Nanobody substitutions against an Acidobacteriota anti-sigma factor antagonist

The target is an anti-sigma factor antagonist from Acidobacteriota, possibly a single domain of it: MIHMEKSQDGHKITITLQGKVTFENTGEIREKMKEILREEGIKELILNMGEVSFIDSSGLGLLVSIKNTMIRKDGTFSMINLTDTVKKIMKQTGLDKYFGIN

The starting nanobody, numbered sequentially along its chain: QVKLQQSGGGLVQPGGSLRLSCAASESIRGGYIIGWYRQAPGNQRELVATILSEDVTFYADSVKGRFTISRDNAKNTVYLQMNNLEPGDTAVYYCNLIRLLSEDSYADYWGQGTQVTVSS

Here is the predicted structure of the unmutated complex.
Amino acid sequence: MIHMEKSQDGHKITITLQGKVTFENTGEIREKMKEILREEGIKELILNMGEVSFIDSSGLGLLVSIKNTMIRKDGTFSMINLTDTVKKIMKQTGLDKYFGIN
Amino acid sequence: QVKLQQSGGGLVQPGGSLRLSCAASESIRGGYIIGWYRQAPGNQRELVATILSEDVTFYADSVKGRFTISRDNAKNTVYLQMNNLEPGDTAVYYCNLIRLLSEDSYADYWGQGTQVTVSS
């Protein structure tokens, strides 16, 4: 259902999500993210969304929780390769401002 | 097809309160991004509040601290509690459900609209 690829360069980690991010697997993804982000030295997280085929409201809530985790670590969170449809929905619903997406 | 039936609204004096309701024809547990929007004459429709699964909420700056979005999953109903209303809150209010269907498509359901008028 979902595959996660990790690439780390010092304090910066890039995680590529592949597949669906939905109420069915957000708990699993959250636990995997907690393990990855346990390392104190991680200060910048980039989430590559280019291979996410579907995301629902629970998936979007997971993204909020991941950003909150990075804020607590005094780090940064950003996303790349969001589709135009997801960006449009984020803009309509106010999530674009929360995530700092233009 | 999800049908949304709105209720509430009306005329209120400045400082007053109203509660808007939006009943969905099917379950609103998970899968939907739910929001309230408003449109005053001559203006574009604007976001008022959003609620995600797990009750994560966001508000327009102009209503923050005065309005509260909530839901009752057992009744398939979304609410907007509006307190300390101001003349600038006068608008037609719409509830909205969004479900992403694929990378390039989404379903978008709107209620019929409810007039809120704040007048002294």

All structures and outcomes here were computed, and none was measured.

The first variant combined F58A and A107L, and predicted affinity was higher. In CDR2, Phe58 had packed against target Val64, Leu95 and Tyr98, and alanine kept Val64 and Tyr98. Binder Leu47 and Leu52 gained contact with target Gly94 and Gly61, so removing the ring may have let the surfaces settle closer. Position 107 in CDR3 made no lasting contact either way, though its contribution could not be separated. This became the running best.

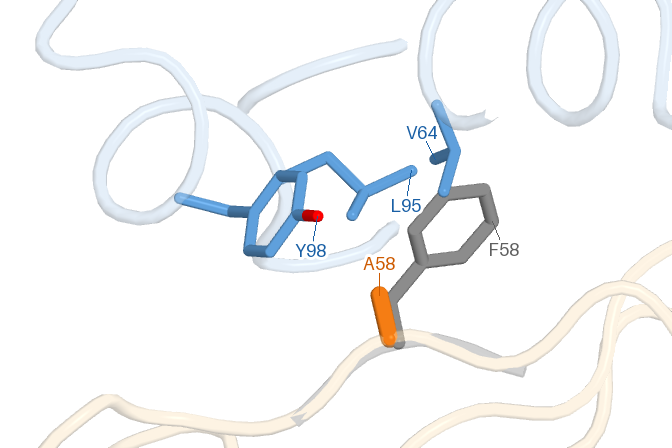
F58A near target Val64, Leu95 and Tyr98, with the old binder laid onto the new pose, the old side chain gray, the new one orange and target residues blue. In every panel, a dashed line is a polar contact in that particular model; the description keeps to bonds found in a majority of the models.

With L52M, S53T, L100R and S102T, computed binding stayed about level. In CDR2, Met52 traded target Leu95 for Val64, while Thr53 still hydrogen-bonded to target Ser57 but no longer to Ser58. In CDR3, Arg100 kept target Ile89 and exchanged Asp56 for Phe54. Contacts mostly shifted around, and the running best stood.

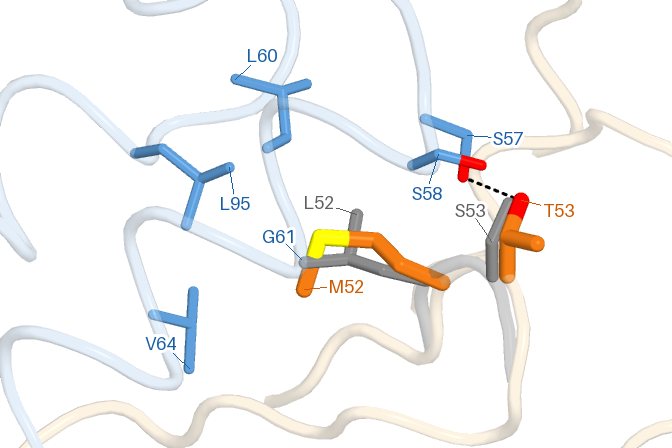
L52M and S53T near target Ser57, Ser58, Leu60, Val64 and Leu95.

I33L, L52T, V56I and S102I together made the nanobody far less likely to bind, by the model. No reliable pose emerged, so the new contacts were unknown. Leu52 had packed against target Leu60, Gly61 and Leu95, a nonpolar patch that a smaller, polar threonine might suit poorly. All were dropped.

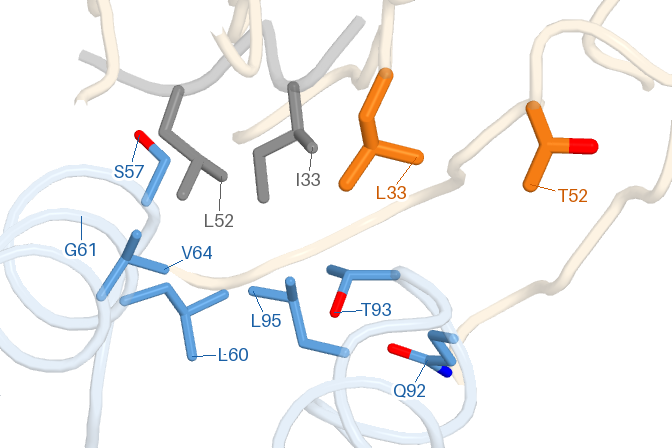
I33L and L52T near target Ser57, Leu60, Thr93 and Leu95.

Predicted affinity was lower with I33V, L52I and T57W. In CDR1, Val33 kept isoleucine's contacts with target Ser57 and Thr93, and binder Trp57 only grazed target Val64, as threonine had. Ile52 traded target Gly61 for Val64, and neighboring Ser53 lost its hold on target Ser57. Branching close to the backbone may have disturbed CDR2, and the variant was set aside.

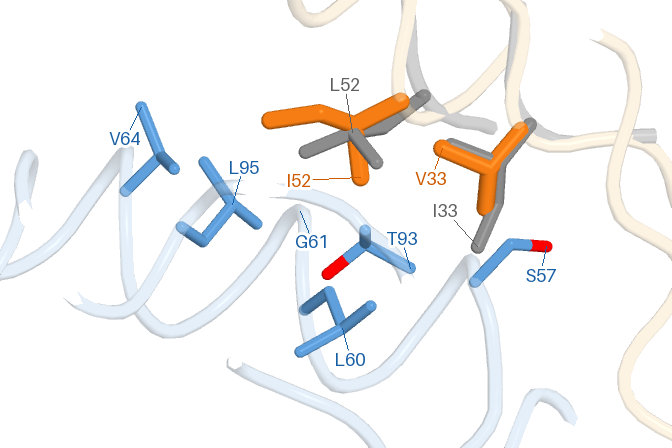
L52I and I33V near target Ser57, Leu60, Gly61, Thr93 and Leu95.

Computed binding went down sharply for L52I, A58P, E103T and Y106F. Ile52 again lost target Gly61, while Pro58 kept alanine's partners. In CDR3, Thr103 gave up glutamate's packing on target Thr85, and Phe106, lacking a hydroxyl, lost the hydrogen bond to target Gln92 while gaining contact with Lys88 and Ile89. None was kept.

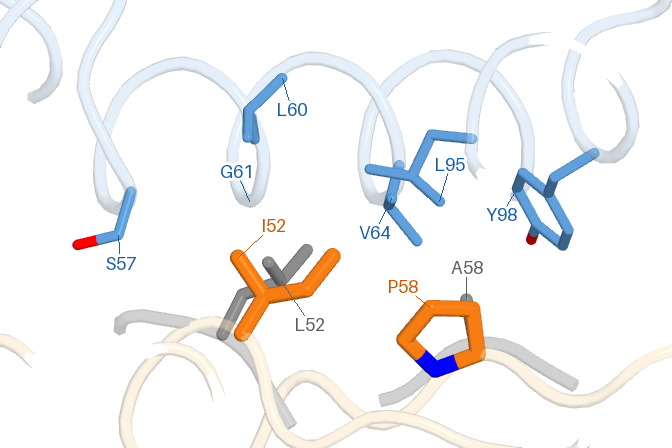
L52I and A58P near target Leu60, Val64, Leu95 and Tyr98.

The set L52A, I98L, S102T and E103D was expected to reduce affinity greatly and was rejected. There was no trustworthy pose to inspect. Alanine would leave much of Leu52's space against target Leu60 and Leu95 empty, a plausible cost, though the CDR3 substitutions could also have mattered.

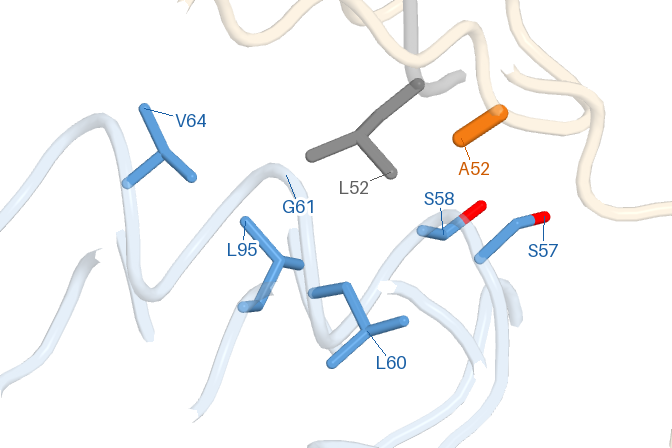
L52A near target Leu60, Gly61 and Leu95.

Y59F with I98K left predicted affinity essentially unchanged. Binder position 59 only brushed target Tyr98 with either ring. In CDR3, Ile98 had packed against target Gln92 and Thr93; lysine lost Thr93 but hydrogen-bonded to the Gln92 backbone, perhaps an even trade. The running best stayed.

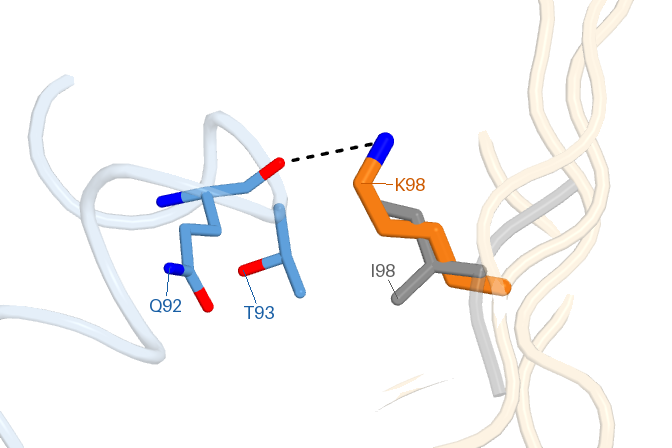
I98K near target Gln92 and Thr93.

L100I was tried alone, and computed binding went up. Leucine had packed against target Asp56 and Ile89, and isoleucine kept both while adding Phe54 and Thr93. Since the two are isomers, the gain probably came from a better-fitting shape, despite binder Tyr106 losing its hydrogen bond to target Gln92. Ile100 was carried forward.

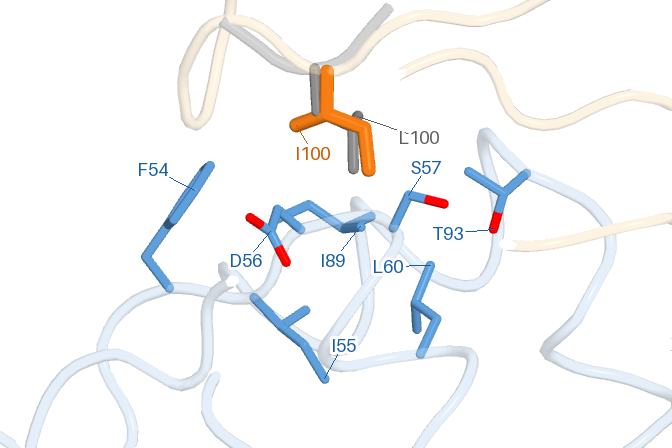
L100I near target Phe54, Asp56, Ile89 and Thr93.

Adding S53P, V56I and S102N was expected to enhance affinity. Pro53 gave up serine's hydrogen bonds to target Ser57 but still packed against Ser57 and Ser58, and may have stiffened CDR2. Ile56 covered target Gly61 and Val64 with a larger nonpolar group than valine, while Asn102 stayed peripheral. The backbone of binder Gly31 now hydrogen-bonded to target Ser57, and binder Glu103 formed a salt bridge with target Lys20. All three joined the running best, their separate effects unresolved.

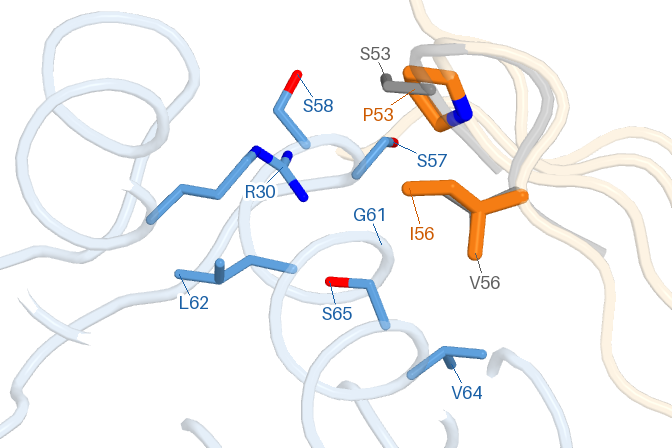
V56I and S53P near target Ser57, Ser58, Gly61 and Val64.

For I100V, N102M and D108E, predicted affinity was much lower. Val100 retained target Phe54, Asp56 and Ile89 and even added backbone hydrogen bonding with Ser57. Glu108 lost aspartate's hydrogen bond to target Gln92, and binder Glu103 slipped off target Thr85. These contacts did not readily explain so large a drop, and the variant was discarded.

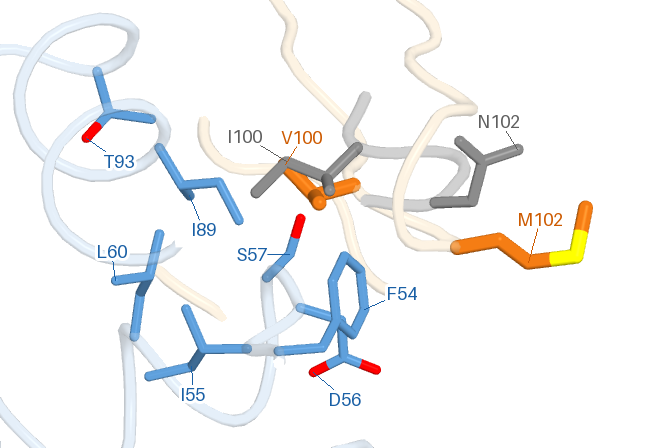
I100V and N102M near target Phe54, Asp56, Ser57 and Ile89.

Combining I33Y, I56H, A58V and Y59M sent computed binding far down. The model found no dependable pose. Tyrosine may have been too bulky for Ile33's place against target Ser57 and Thr93, or histidine too polar for Gly61 and Val64. The running best was retained.

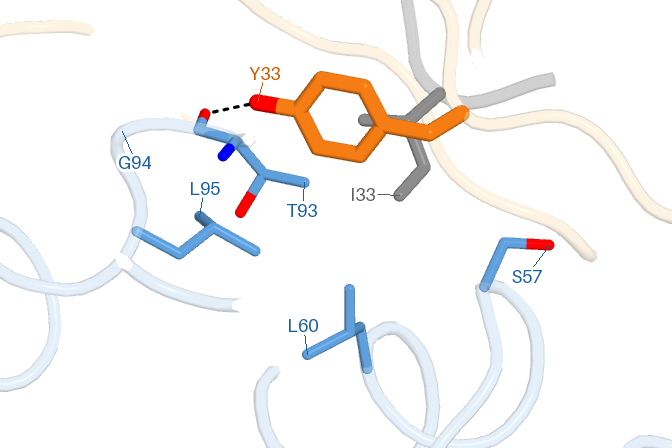
I33Y near target Ser57, Leu60 and Thr93.

A variant with A58M and Y106L was less likely to bind, by the model. Met58 touched target Tyr98 but lost Val64, despite being longer than alanine. Leu106 still packed against target Gln92 but could not replace the tyrosine's hydrogen bond, which the running best had regained. Either loss may have mattered, and neither substitution was kept.

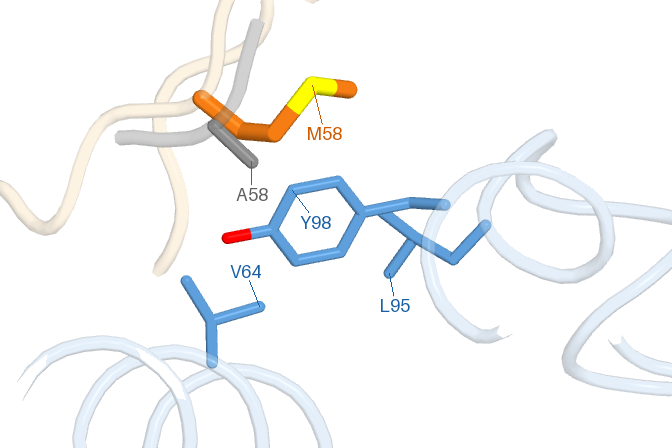
A58M near target Val64, Leu95 and Tyr98.

R29P on its own made little difference to predicted affinity. Neither residue at this CDR1 position made lasting contact with the target. Elsewhere, binder Glu54 gained a salt bridge to target Arg30, and binder Asp108 lost its hydrogen bond to target Gln92. Arg29 stayed.

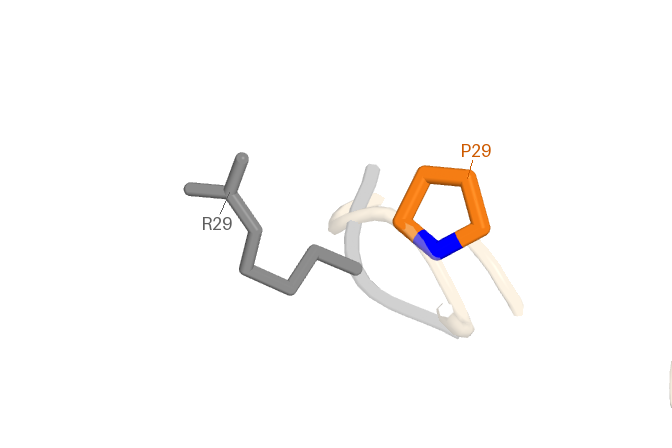
R29P, with no target residue close enough to be drawn.

With I56T, A58L and Y59F, computed binding fell steeply. Thr56 kept target Gly61 and Val64 but brought a hydroxyl to that nonpolar surface. Leu58 reached target Leu95, as the original phenylalanine had, while binder Leu47 lost target Gly94. This reversed part of the first variant's shift, suggesting that bulk at 58 held the surfaces apart. The set was dropped.

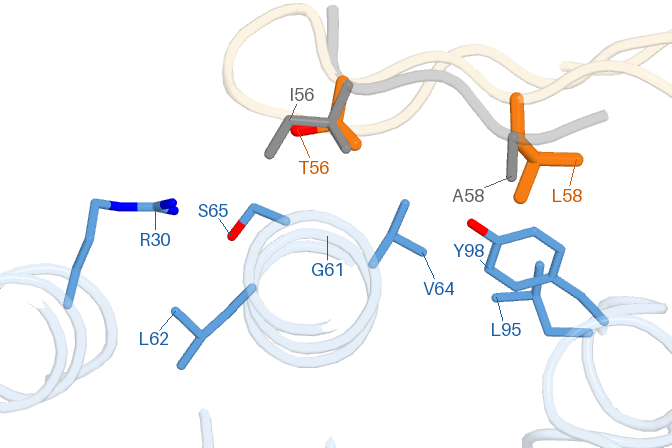
I56T and A58L near target Gly61, Val64, Leu95 and Tyr98.

Y59S plus I100T was expected to reduce affinity by a large margin. Ser59 remained marginal to the interface, but Thr100 lost target Phe54 and Asp56 and kept only Ile89. The smaller, more polar side chain probably filled this site poorly, although losing Tyr59 could also have affected the nanobody itself. Neither was adopted.

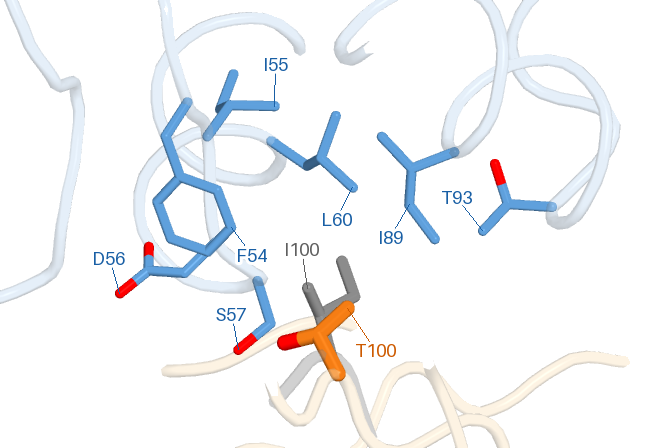
I100T near target Phe54, Asp56 and Ile89.

After G30S, I33V, Y106T and D108S, the nanobody was more likely to bind, by the model. Binder Ser30 made no lasting contact, and Val33 preserved packing on target Ser57 and Thr93. Thr106 both packed against and hydrogen-bonded to target Gln92, like the much larger tyrosine, whereas Ser108 lost aspartate's bond to it. The contacts offered no clear reason for the gain. This became the running best.

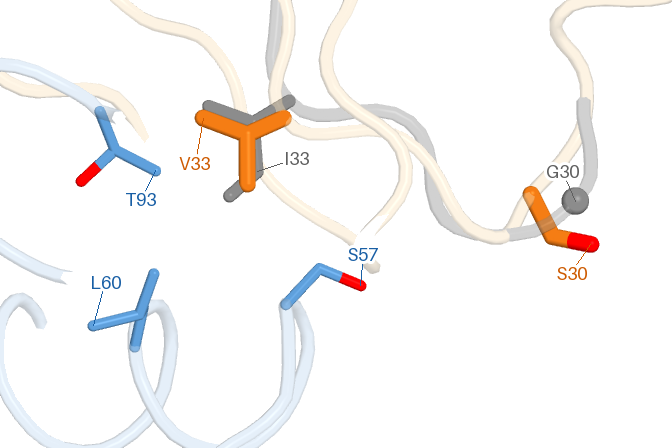
I33V and G30S near target Ser57, Leu60 and Thr93.

The reversion N102S left computed binding about the same. Both side chains only skimmed target Phe54, suggesting that S102N had contributed little earlier. Asn102 was retained.

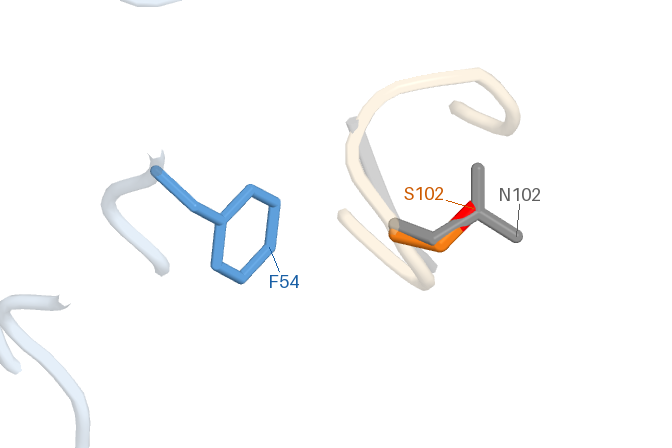
N102S near target Phe54.

The best design overall carried G30S, I33V, S53P, V56I, F58A, L100I, S102N, Y106T, A107L and D108S. Its modelled interface was confident, and its predicted affinity was far higher than at the start.

Its sequence: QVKLQQSGGGLVQPGGSLRLSCAASESIRSGYVIGWYRQAPGNQRELVATILPEDITAYADSVKGRFTISRDNAKNTVYLQMNNLEPGDTAVYYCNLIRILNEDSTLSYWGQGTQVTVSS

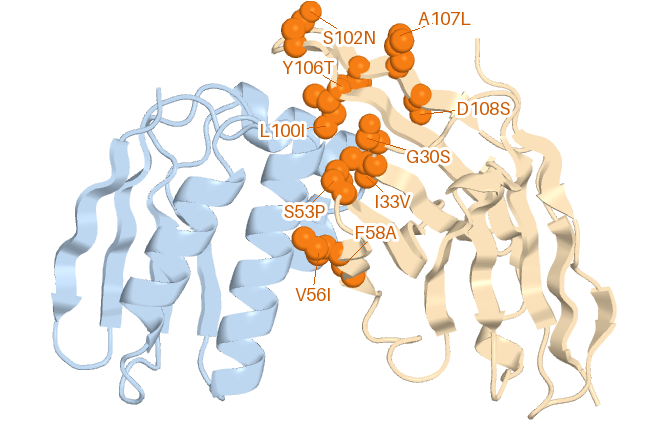
The final complex, with the target pale blue, the binder pale orange and side chains that differ from the start as orange spheres.

The predictions favored closely fitted nonpolar side chains at the center of this interface. In CDR2, that meant Leu52 against target Leu60, Gly61 and Val64, Pro53 against Ser57 and Ser58, Ile56 against Gly61 and Val64, and a small Ala58 against Val64 and Tyr98. Binder Val33 and Ile98 met target Thr93, with framework Tyr37 hydrogen-bonding to its backbone and Leu47 resting on Gly94. Ile100, against target Phe54, Asp56 and Ile89, was the only improvement shown in isolation.

Around that center, the favored design used polar partners: binder Glu54 for target Arg30, Glu103 for Lys20, and a hydroxyl at binder position 106 for Gln92. Binder positions 29 and 102 appeared tolerant. The predictions argued against small or beta-branched residues at binder position 52, an aromatic ring at 33, polar residues at 56, anything larger than alanine at 58, and shortening Ile100. Those cautions all came from variants with several substitutions, so each remained an inference.